Nanobody variants against a Cytophagales peptidase C-terminal domain protein

The target is a peptidase C-terminal archaeal/bacterial domain-containing protein from Cytophagales, or possibly one domain of it.

Target sequence: MKKPAIFALILTLLCGSLFAQKTPVTKPEETEKPAVPTTPQTQKVQDYSSALSLARYGYATKNALCLITAADMMYKLNVSPLPASARQNPSESAPTDSKPAKPDLANPEQLLIDARRLAKGDATVLALANRVKPALPTRGAVGGPKRSTTSVSANSVDVFQIRFRGYESAIVALRGDGDTDLDLYIYDDNGNLIARDDDYTDGCVASWTPRYTGLFTIRVKNRGSVYNRYTLATN

Starting nanobody, numbered sequentially along the chain: EVQLVESGGGLVQPGGSLTLSCAASGFNGRFLYMAWYRQAPGKKRELVAFIAHDGSPAYMDSVKGRFTISRDNAKNSVYLQMNSLRAEDTAVYYCAAFVLGQGKPSWGQGTLVTVSS

Here is the predicted structure of the unmutated complex.
């Protein structure tokens, strides 16, 4: 298999320091992921990630209640957008691979539109969808959780630099579109790998306790042959 | 790994009352919502009531004012109080739960409610 050698070489080059970089652990994770420490901030990220999972399940099973509930959760959690400057590589707007478009799991307005379509005129389901109250945007939230929805190209890596507070639990969660495997890697400011989630799924969670306040590098690796549209959430 | 077990179904006369219970095991009190569905013979399973993570309930129109969904966090249980039962309420009733960290709902096995003279 060509991927592990190419991946290790690419990861080393993309981390910026060959002398500080060790080959990443390539063994698939077979066990349950470690428990994420519970704080108000980490709980909000986990609840948001669960809402994304619920939305994806709702589309897969054509279950309008799942979409309605996910939208309601997203409005109530009201997670602010991650600043565009956090992303270090350009978004690929026209992937070379063709695949059916997947719904934007992180768009509560669209979730409700699609839930109403799934209701097929059922007045009860429509009334439930109509009760969901859109949130007023959370403008300028500095210290709260952040989210970003984007795509990573086939066999490519998206890179973010995101600020975390030292000595408080930090979490990064992502949920892909289901078409490929995604891996998640967290590096400190010296290029050391400090947290990861590289199982064979595109639902990833990594947590750690930063030893300093400052920037960390987040890498999202797409192992598949088509692009993956994903949502990233962090505190 | 939430497991759900419904109970409280049975035969009841029109106008009567029943209380359905849904006991959750492996449940840590962190759910996105819990719901009651029902399925009459030859019909699609339909949503009856749900209770969101903030405790807000909602109901299908035909049961509004007659049915009440509630939960007891100390017992990890969800209830459906059904009053003024009608023949059209006859169905197998299913409990469903969406909990933190799951990518799909958990379902109970169902409990039969029969409303007839």
């Amino acid at each position: 298999m060509k991927k592990p050698a190419i991946f290790a070489l690419i990861l080393t080059l993309l981390c910026g320091s060959l002398f500080a970089q060790k080959t990443p652990v390539t063994k698939p994770e077979e066990t349950e992921k470690p428990a994420v420490p519970t704080t108000p901030q980490t709980q909000k990220v986990q609840d948001y990630s669960s809402a994304l999972s619920l939305a994806r399940y709702g589309y897969a099973t054509k279950n309008a209640l799942c979409l309605i509930t996910a939208a309601d959760m997203m409005y109530k959690l009201n997670v602010s957008p991650l600043p565009a400057s956090a992303r270090q590589n350009p978004s690929e707007s026209a992937p070379t691979d063709s695949k059916p478009a997947k719904p934007d799991l992180a768009n509560p307005e669209q979730l409700l539109i699609d839930a109403r379509r799934l209701a097929k005129g059922d007045a009860t389901v429509l009334a439930l969808a109509n009760r969901v109250k859109p949130a007023l945007p959370t403008r300028g939230a500095v210290g709260g959780p952040k989210r970003s929805t984007t795509s990573v190209s086939a066999n490519s890596v998206d890179v973010f630099q995101i600020r975390f507070r030292g000595y408080e639990s930090a979490i990064v969660a992502l949920r892909g579109d289901g078409d490929t495997d995604l891996d998640l890697y967290i590096y400190d400011d010296n290029g050391n790998l400090i947290a990861r989630d590289d199982d064979y799924t595109d639902g990833c969670v990594a947590s750690w306790t930063p030893r300093y306040t400052g920037l960390f590098t987040i890498r999202v690796k797409n192992r598949g042959s088509v692009y993956n549209r994903y949502t990233l959430a962090t505190n | 790994e939430v497991q759900l077990v419904e109970s409280g179904g049975g035969l009841v006369q029109p106008g009567g009352s029943l209380t359905l219970s849904c006991a959750a095991s492996g449940f840590n009190g962190r759910f996105l919502y819990m719901a009651w569905y029902r399925q009459a013979p030859g019909k699609k399973r339909e949503l009856v009531a749900f209770i969101a993570h903030d405790g807000s309930p909602a109901y299908m129109d035909s049961v509004k004012g007659r049915f009440t969904i509630s939960r007891d966090n100390a017992k990890n249980s969800v209830y459906l109080q059904m009053n003024s039962l009608r023949a059209e309420d006859t169905a197998v009733y299913y409990c469903a739960a969406f909990v933190l960290g799951q990518g799909k709902p958990s379902w109970g096995q169902g409990t039969l409610v029969t409303v007839s003279s």

All structures and binding outcomes here are computed predictions, with no experiment behind them.

The first mutant carries A58F in CDR2 and is predicted to improve binding. Alanine only grazes L128 and R131 on a target helix, whereas phenylalanine lies against both, probably because its ring spans a gap that a methyl group cannot. Elsewhere, binder L100 gains contact with target D47, while a few contacts disappear, including that of binder F98 with target Y57. This mutant becomes the reference, the best design so far, on which further substitutions are made and judged.

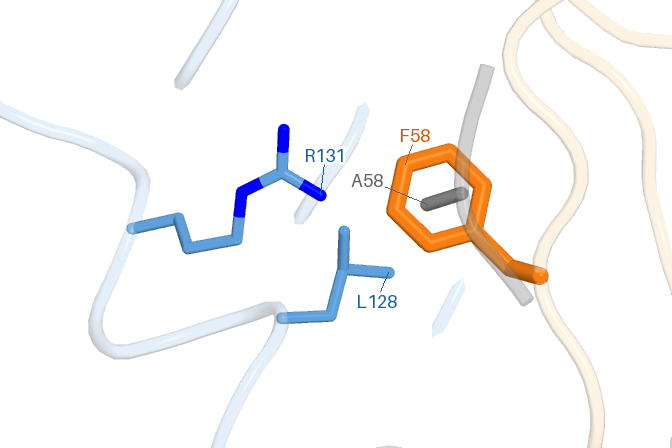
A58F beside target L128 and R131, with the old side chain gray, the new one orange and the target residues blue. The close-ups each come from a single predicted structure, whose polar contacts are dashed; the text follows the consensus of the predictions, so the two can differ.

Pairing Y33F in CDR1 with L100I in CDR3 gives a mutant that is inferior by the score. In the reference, Y33 rests on target T69, and L100 on target D47 and M73. The mutant cannot be placed reliably on the target, so its contacts are unknown. Either the missing hydroxyl or the altered branching could be responsible, and neither substitution is kept.

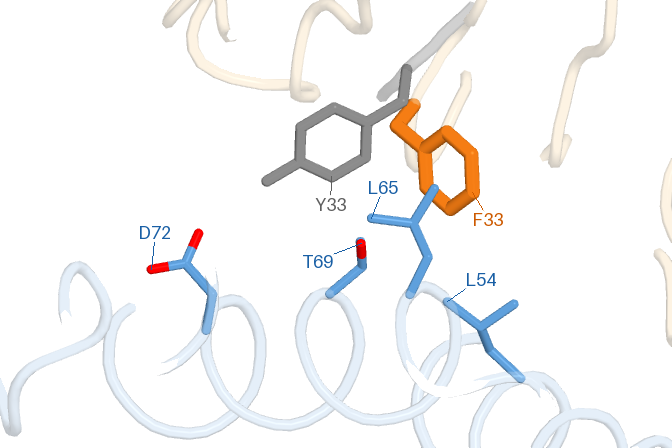
Y33F with target L54, L65, T69 and D72.

R30K in CDR1, together with L100V, is predicted to impair binding. R30 forms a salt bridge with target D47, which L100 also touches. Lysine keeps the charge but has less reach, and valine is shorter than leucine. Both may fall short of this patch, although there is no dependable model of the complex to check.

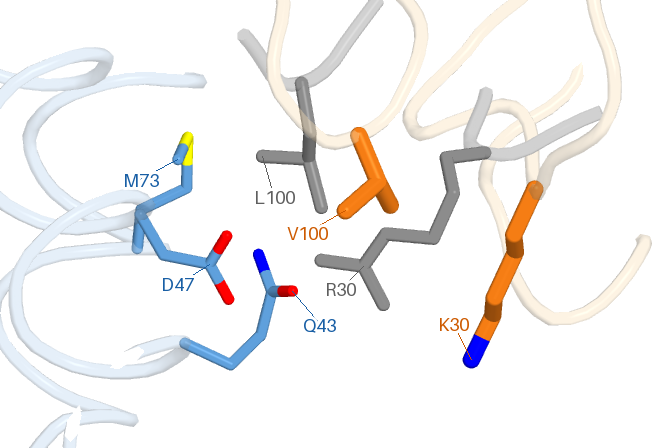
R30K and L100V overlaid on the reference pose, with target Q43, D47 and M73.

The CDR3 substitutions L100R and G101Q are predicted to improve binding greatly. Leucine touches target D47 and M73, while arginine touches only D47. A positive side chain plausibly suits that acidic neighbor better, though the modelled contact is packing rather than a salt bridge. Q101 keeps the backbone hydrogen bond that glycine makes to target S50.

In the framework, binder Y37 gains packing against target N63, and binder D61 a backbone hydrogen bond to target D122. Meanwhile, binder R30 loses its salt bridge and F58 leaves target L128. The gain cannot be assigned to either substitution alone, and both join A58F in the new reference.

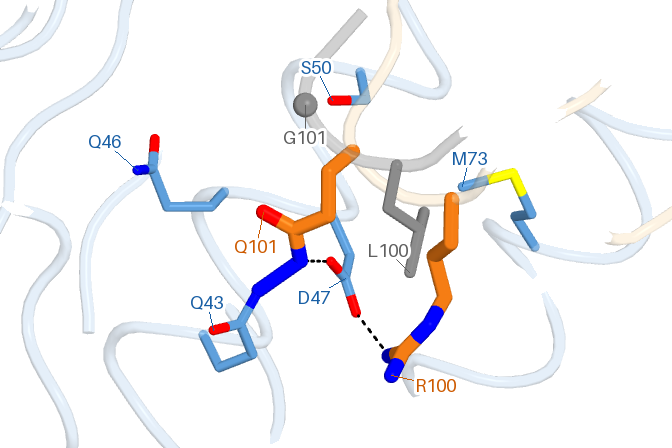
L100R and G101Q with target Q43, Q46, D47, S50 and M73.

With Q101G and G103K, both in CDR3, the design is far inferior by the score. In the reference, the backbone of G103 hydrogen-bonds to target S53 and to the backbone of target L54. So close an approach to a helix probably leaves little room for lysine. No trustworthy pose emerges, however, and the reversion at 101 may also contribute.

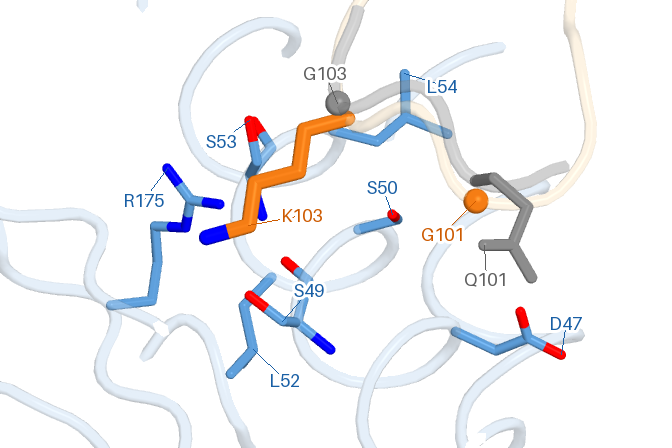
Q101G and G103K overlaid on the reference pose, near target D47, S50, S53 and L54.

Combining G103S with P105Q in the same loop is predicted to impair binding severely. Serine loses glycine's backbone hydrogen bonds and only brushes target S53 and Y57. Proline nestles among target L54, Y57 and C66, of which glutamine retains just Y57. The nanobody shifts, regaining the salt bridge from its R30 to target D47 but losing the backbone hydrogen bond from its Y59 to target T124. The restored charge pair apparently cannot make up for a loosened CDR3.

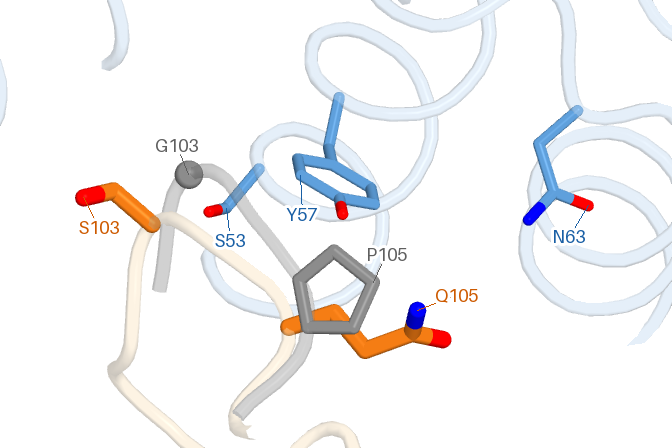
G103S and P105Q with target S53, Y57 and N63, the reference overlaid on the mutant's pose.

F50Y in CDR2 plus K104F in CDR3 is far inferior by the score. F50 contacts target L65 and L128, and K104 lies along target Y57. An added hydroxyl between two leucines might be buried without a partner, but the mutant's placement is uncertain and K104F could equally be the cause.

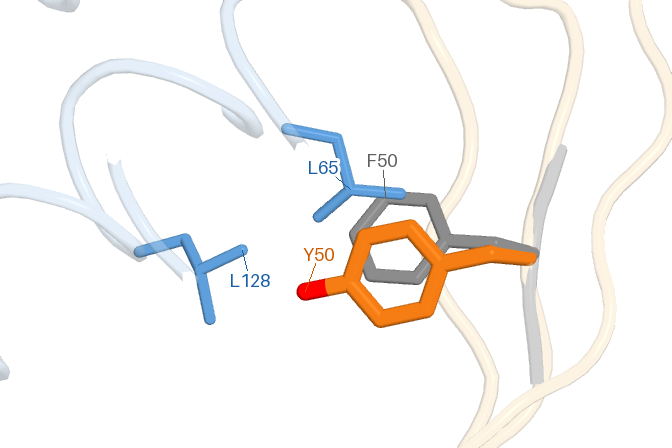
F50Y overlaid on the reference pose, with target L65 and L128.

The CDR3 pair F98W and G103Y is predicted to impair binding sharply. F98 sits on a hydrophobic patch formed by target L54, L65 and C66, while G103 holds the loop against the helix. Both substitutions add bulk, so crowding is a reasonable inference, though no reliable complex is available to show it.

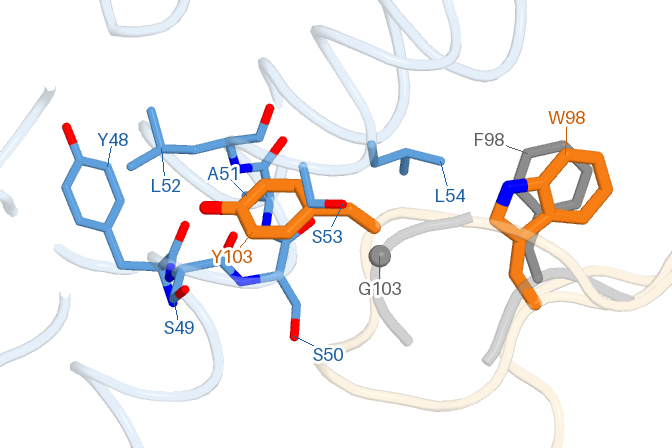
F98W and G103Y overlaid on the reference pose, with target residues Y48 through L54.

By the score, the single substitution F98E is far inferior. It replaces the ring that contacts target L54, L65 and C66 with a carboxylate, and the mutant finds no convincing pose. The likely reason is the cost of stripping water from a charge on a nonpolar surface.

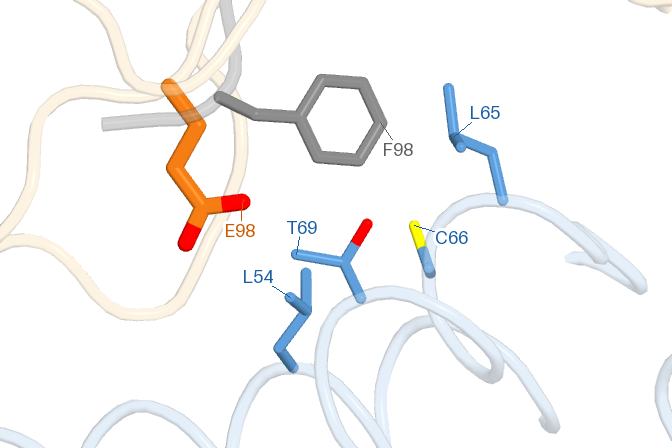
F98E overlaid on the reference pose, with target L54, L65, C66 and T69.

Y33T with F98V is predicted to impair binding heavily. In the reference, Y33 covers target L65 and T69, so the rings at 33 and 98 both meet L65. The new contacts are unresolved, but two short, branched side chains would probably leave much of this surface uncovered, even though valine is hydrophobic.

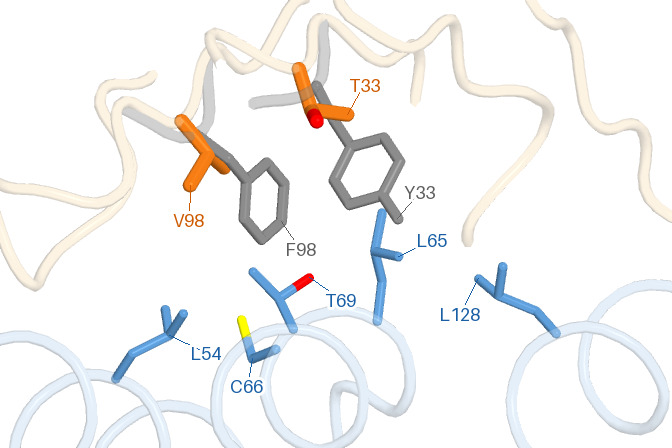
Y33T and F98V overlaid on the reference pose, near target L54, L65, C66 and T69.

G103S on its own is far inferior by the score. The backbone hydrogen bonds to target S53 and L54 give way to an ill-defined complex. This mutant isolates position 103 and shows that even a small side chain is disfavored, perhaps for lack of space, or because the loop needs backbone angles that glycine adopts most easily.

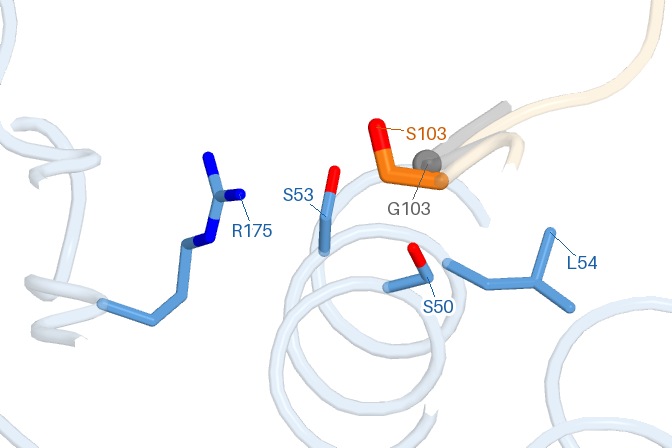
G103S overlaid on the reference pose, with target S50, S53, L54 and R175.

P105S is predicted to impair binding substantially. Proline offers target L54, Y57 and C66 a compact nonpolar ring and also restrains the binder's backbone. Serine does neither, which may explain why no clear binding arrangement is found.

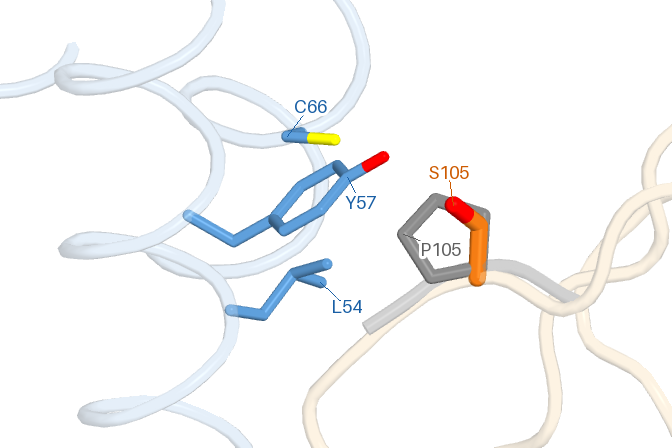
P105S overlaid on the reference pose, with target L54, Y57 and C66.

A mutant bearing Q101G and G103S is far inferior by the score. These positions supply backbone hydrogen bonds to target S50, S53 and L54, and the mutant has no credible pose in which to trace them. G103S is already damaging alone, and a glycine two residues earlier does not rescue it.

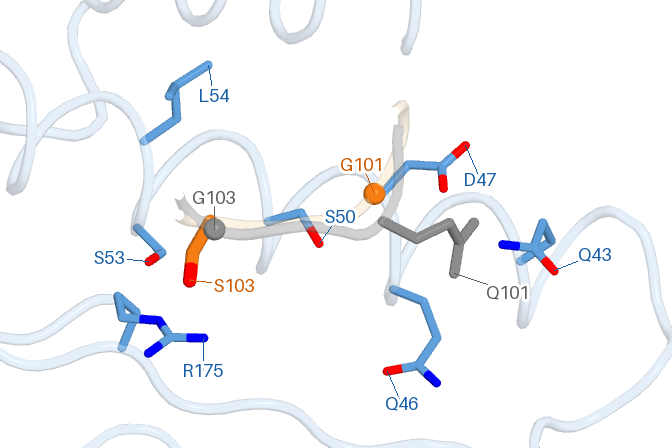
Q101G and G103S overlaid on the reference pose, near target D47, S50, S53 and L54.

In CDR1, Y33K is predicted to impair binding greatly. Tyrosine presents a broad face to target L65 and T69. Where lysine would sit is uncertain, but a flexible, charged chain seems a poor replacement on this uncharged surface.

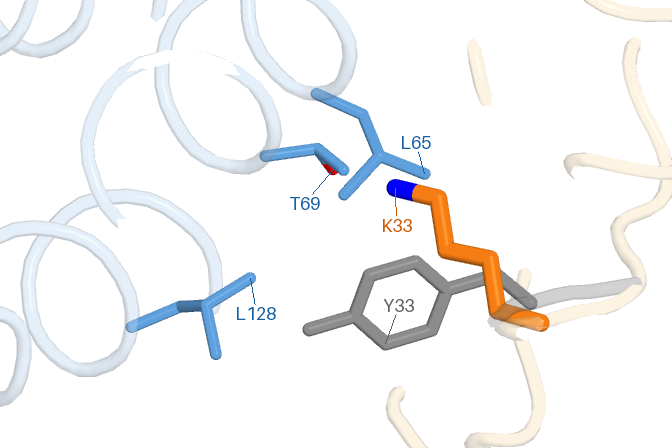
Y33K overlaid on the reference pose, with target L65, T69 and L128.

R100K leaves the design far inferior by the score. Arginine lies against target D47, whereas the lysine mutant cannot be positioned with confidence. Since both are positive, charge alone seems insufficient, and arginine's reach or flat guanidinium group may be what matters.

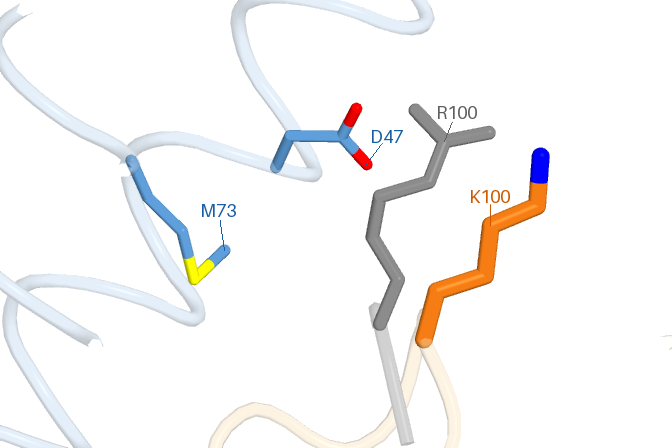
R100K overlaid on the reference pose, with target D47 and M73.

At the same position, R100Q is predicted to impair binding strongly. In place of arginine's packing against target D47, the shorter, neutral glutamine only skims target Q43, Q46, D47 and S50. The nanobody moves, separating its Y37 from target N63 and its F50 from target L128. Binder D54 gains a salt bridge with target K76 but also nears the like-charged target D72. Position 100 thus appears to influence how the whole binder sits.

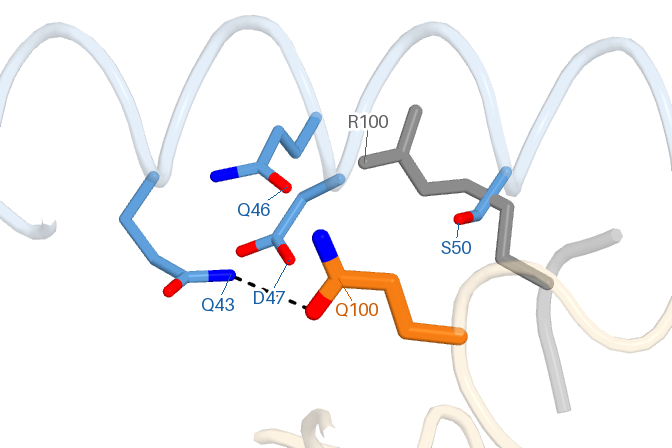
R100Q with target Q43, Q46, D47 and S50, the reference overlaid on the mutant's pose.

The P105Y mutant is far inferior by the score. Tyrosine keeps proline's contacts with target L54 and C66, gives up Y57, and adds L65 and T69, hydrogen-bonding to the latter. These local contacts do not explain the result. The cost may lie in the accompanying shift of the nanobody: its Y33 leaves target L65 for D72 and M73, and its Y37 loses both packing and a hydrogen bond with target N63.

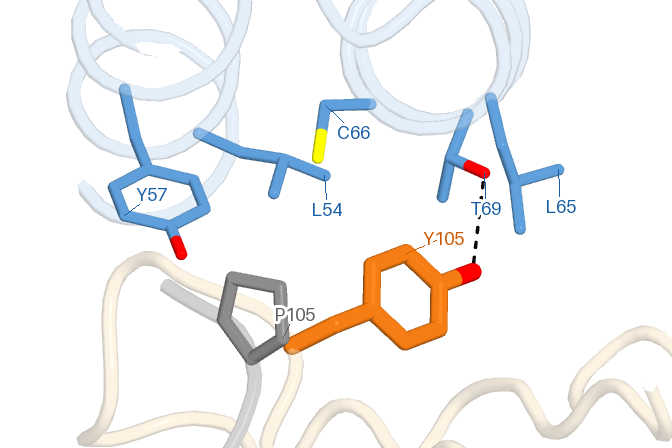
P105Y with target L54, Y57, L65, C66 and T69.

The best design overall is therefore the reference carrying A58F, L100R and G101Q. It is far superior to the start by the score, and its interface is predicted with moderate confidence.

Final sequence: EVQLVESGGGLVQPGGSLTLSCAASGFNGRFLYMAWYRQAPGKKRELVAFIAHDGSPFYMDSVKGRFTISRDNAKNSVYLQMNSLRAEDTAVYYCAAFVRQQGKPSWGQGTLVTVSS

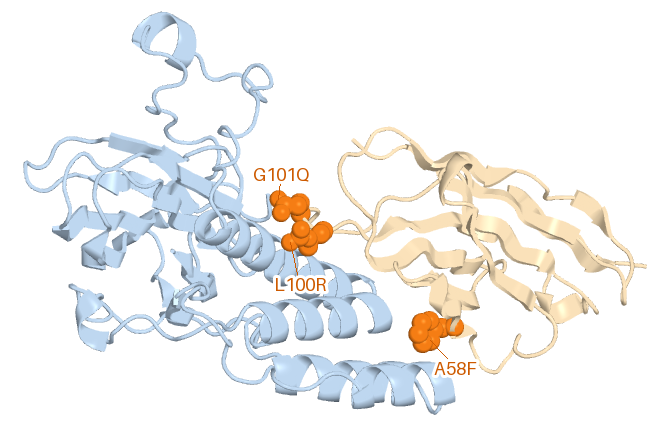
The whole final complex, with the target pale blue, the binder pale orange and the side chains that differ from the start as orange spheres.

Against this target, the predictions favor aromatic cover for the largely nonpolar surface around target L54, L65, C66, T69 and L128, supplied by binder Y33, F50 and F98. They also prefer phenylalanine to alanine at binder position 58, where it meets target T124 and R131. The framework adds hydrogen bonds, including those from binder Y37 to target N63 and from binder D61 to target D122.

In CDR3, the predictions favor arginine at 100 beside target D47, glycine at 103 against target S53 and L54, and proline at 105 among target L54, Y57 and C66. Binder Q101 bonds to target S50 through its backbone, and the value of its side chain is not established separately. The changes to avoid are lysine at 33 or glutamate at 98, which bring charge to the nonpolar patch, lysine or glutamine at 100, even a small side chain at 103, and replacement of the proline at 105, even by a residue that touches more of the target.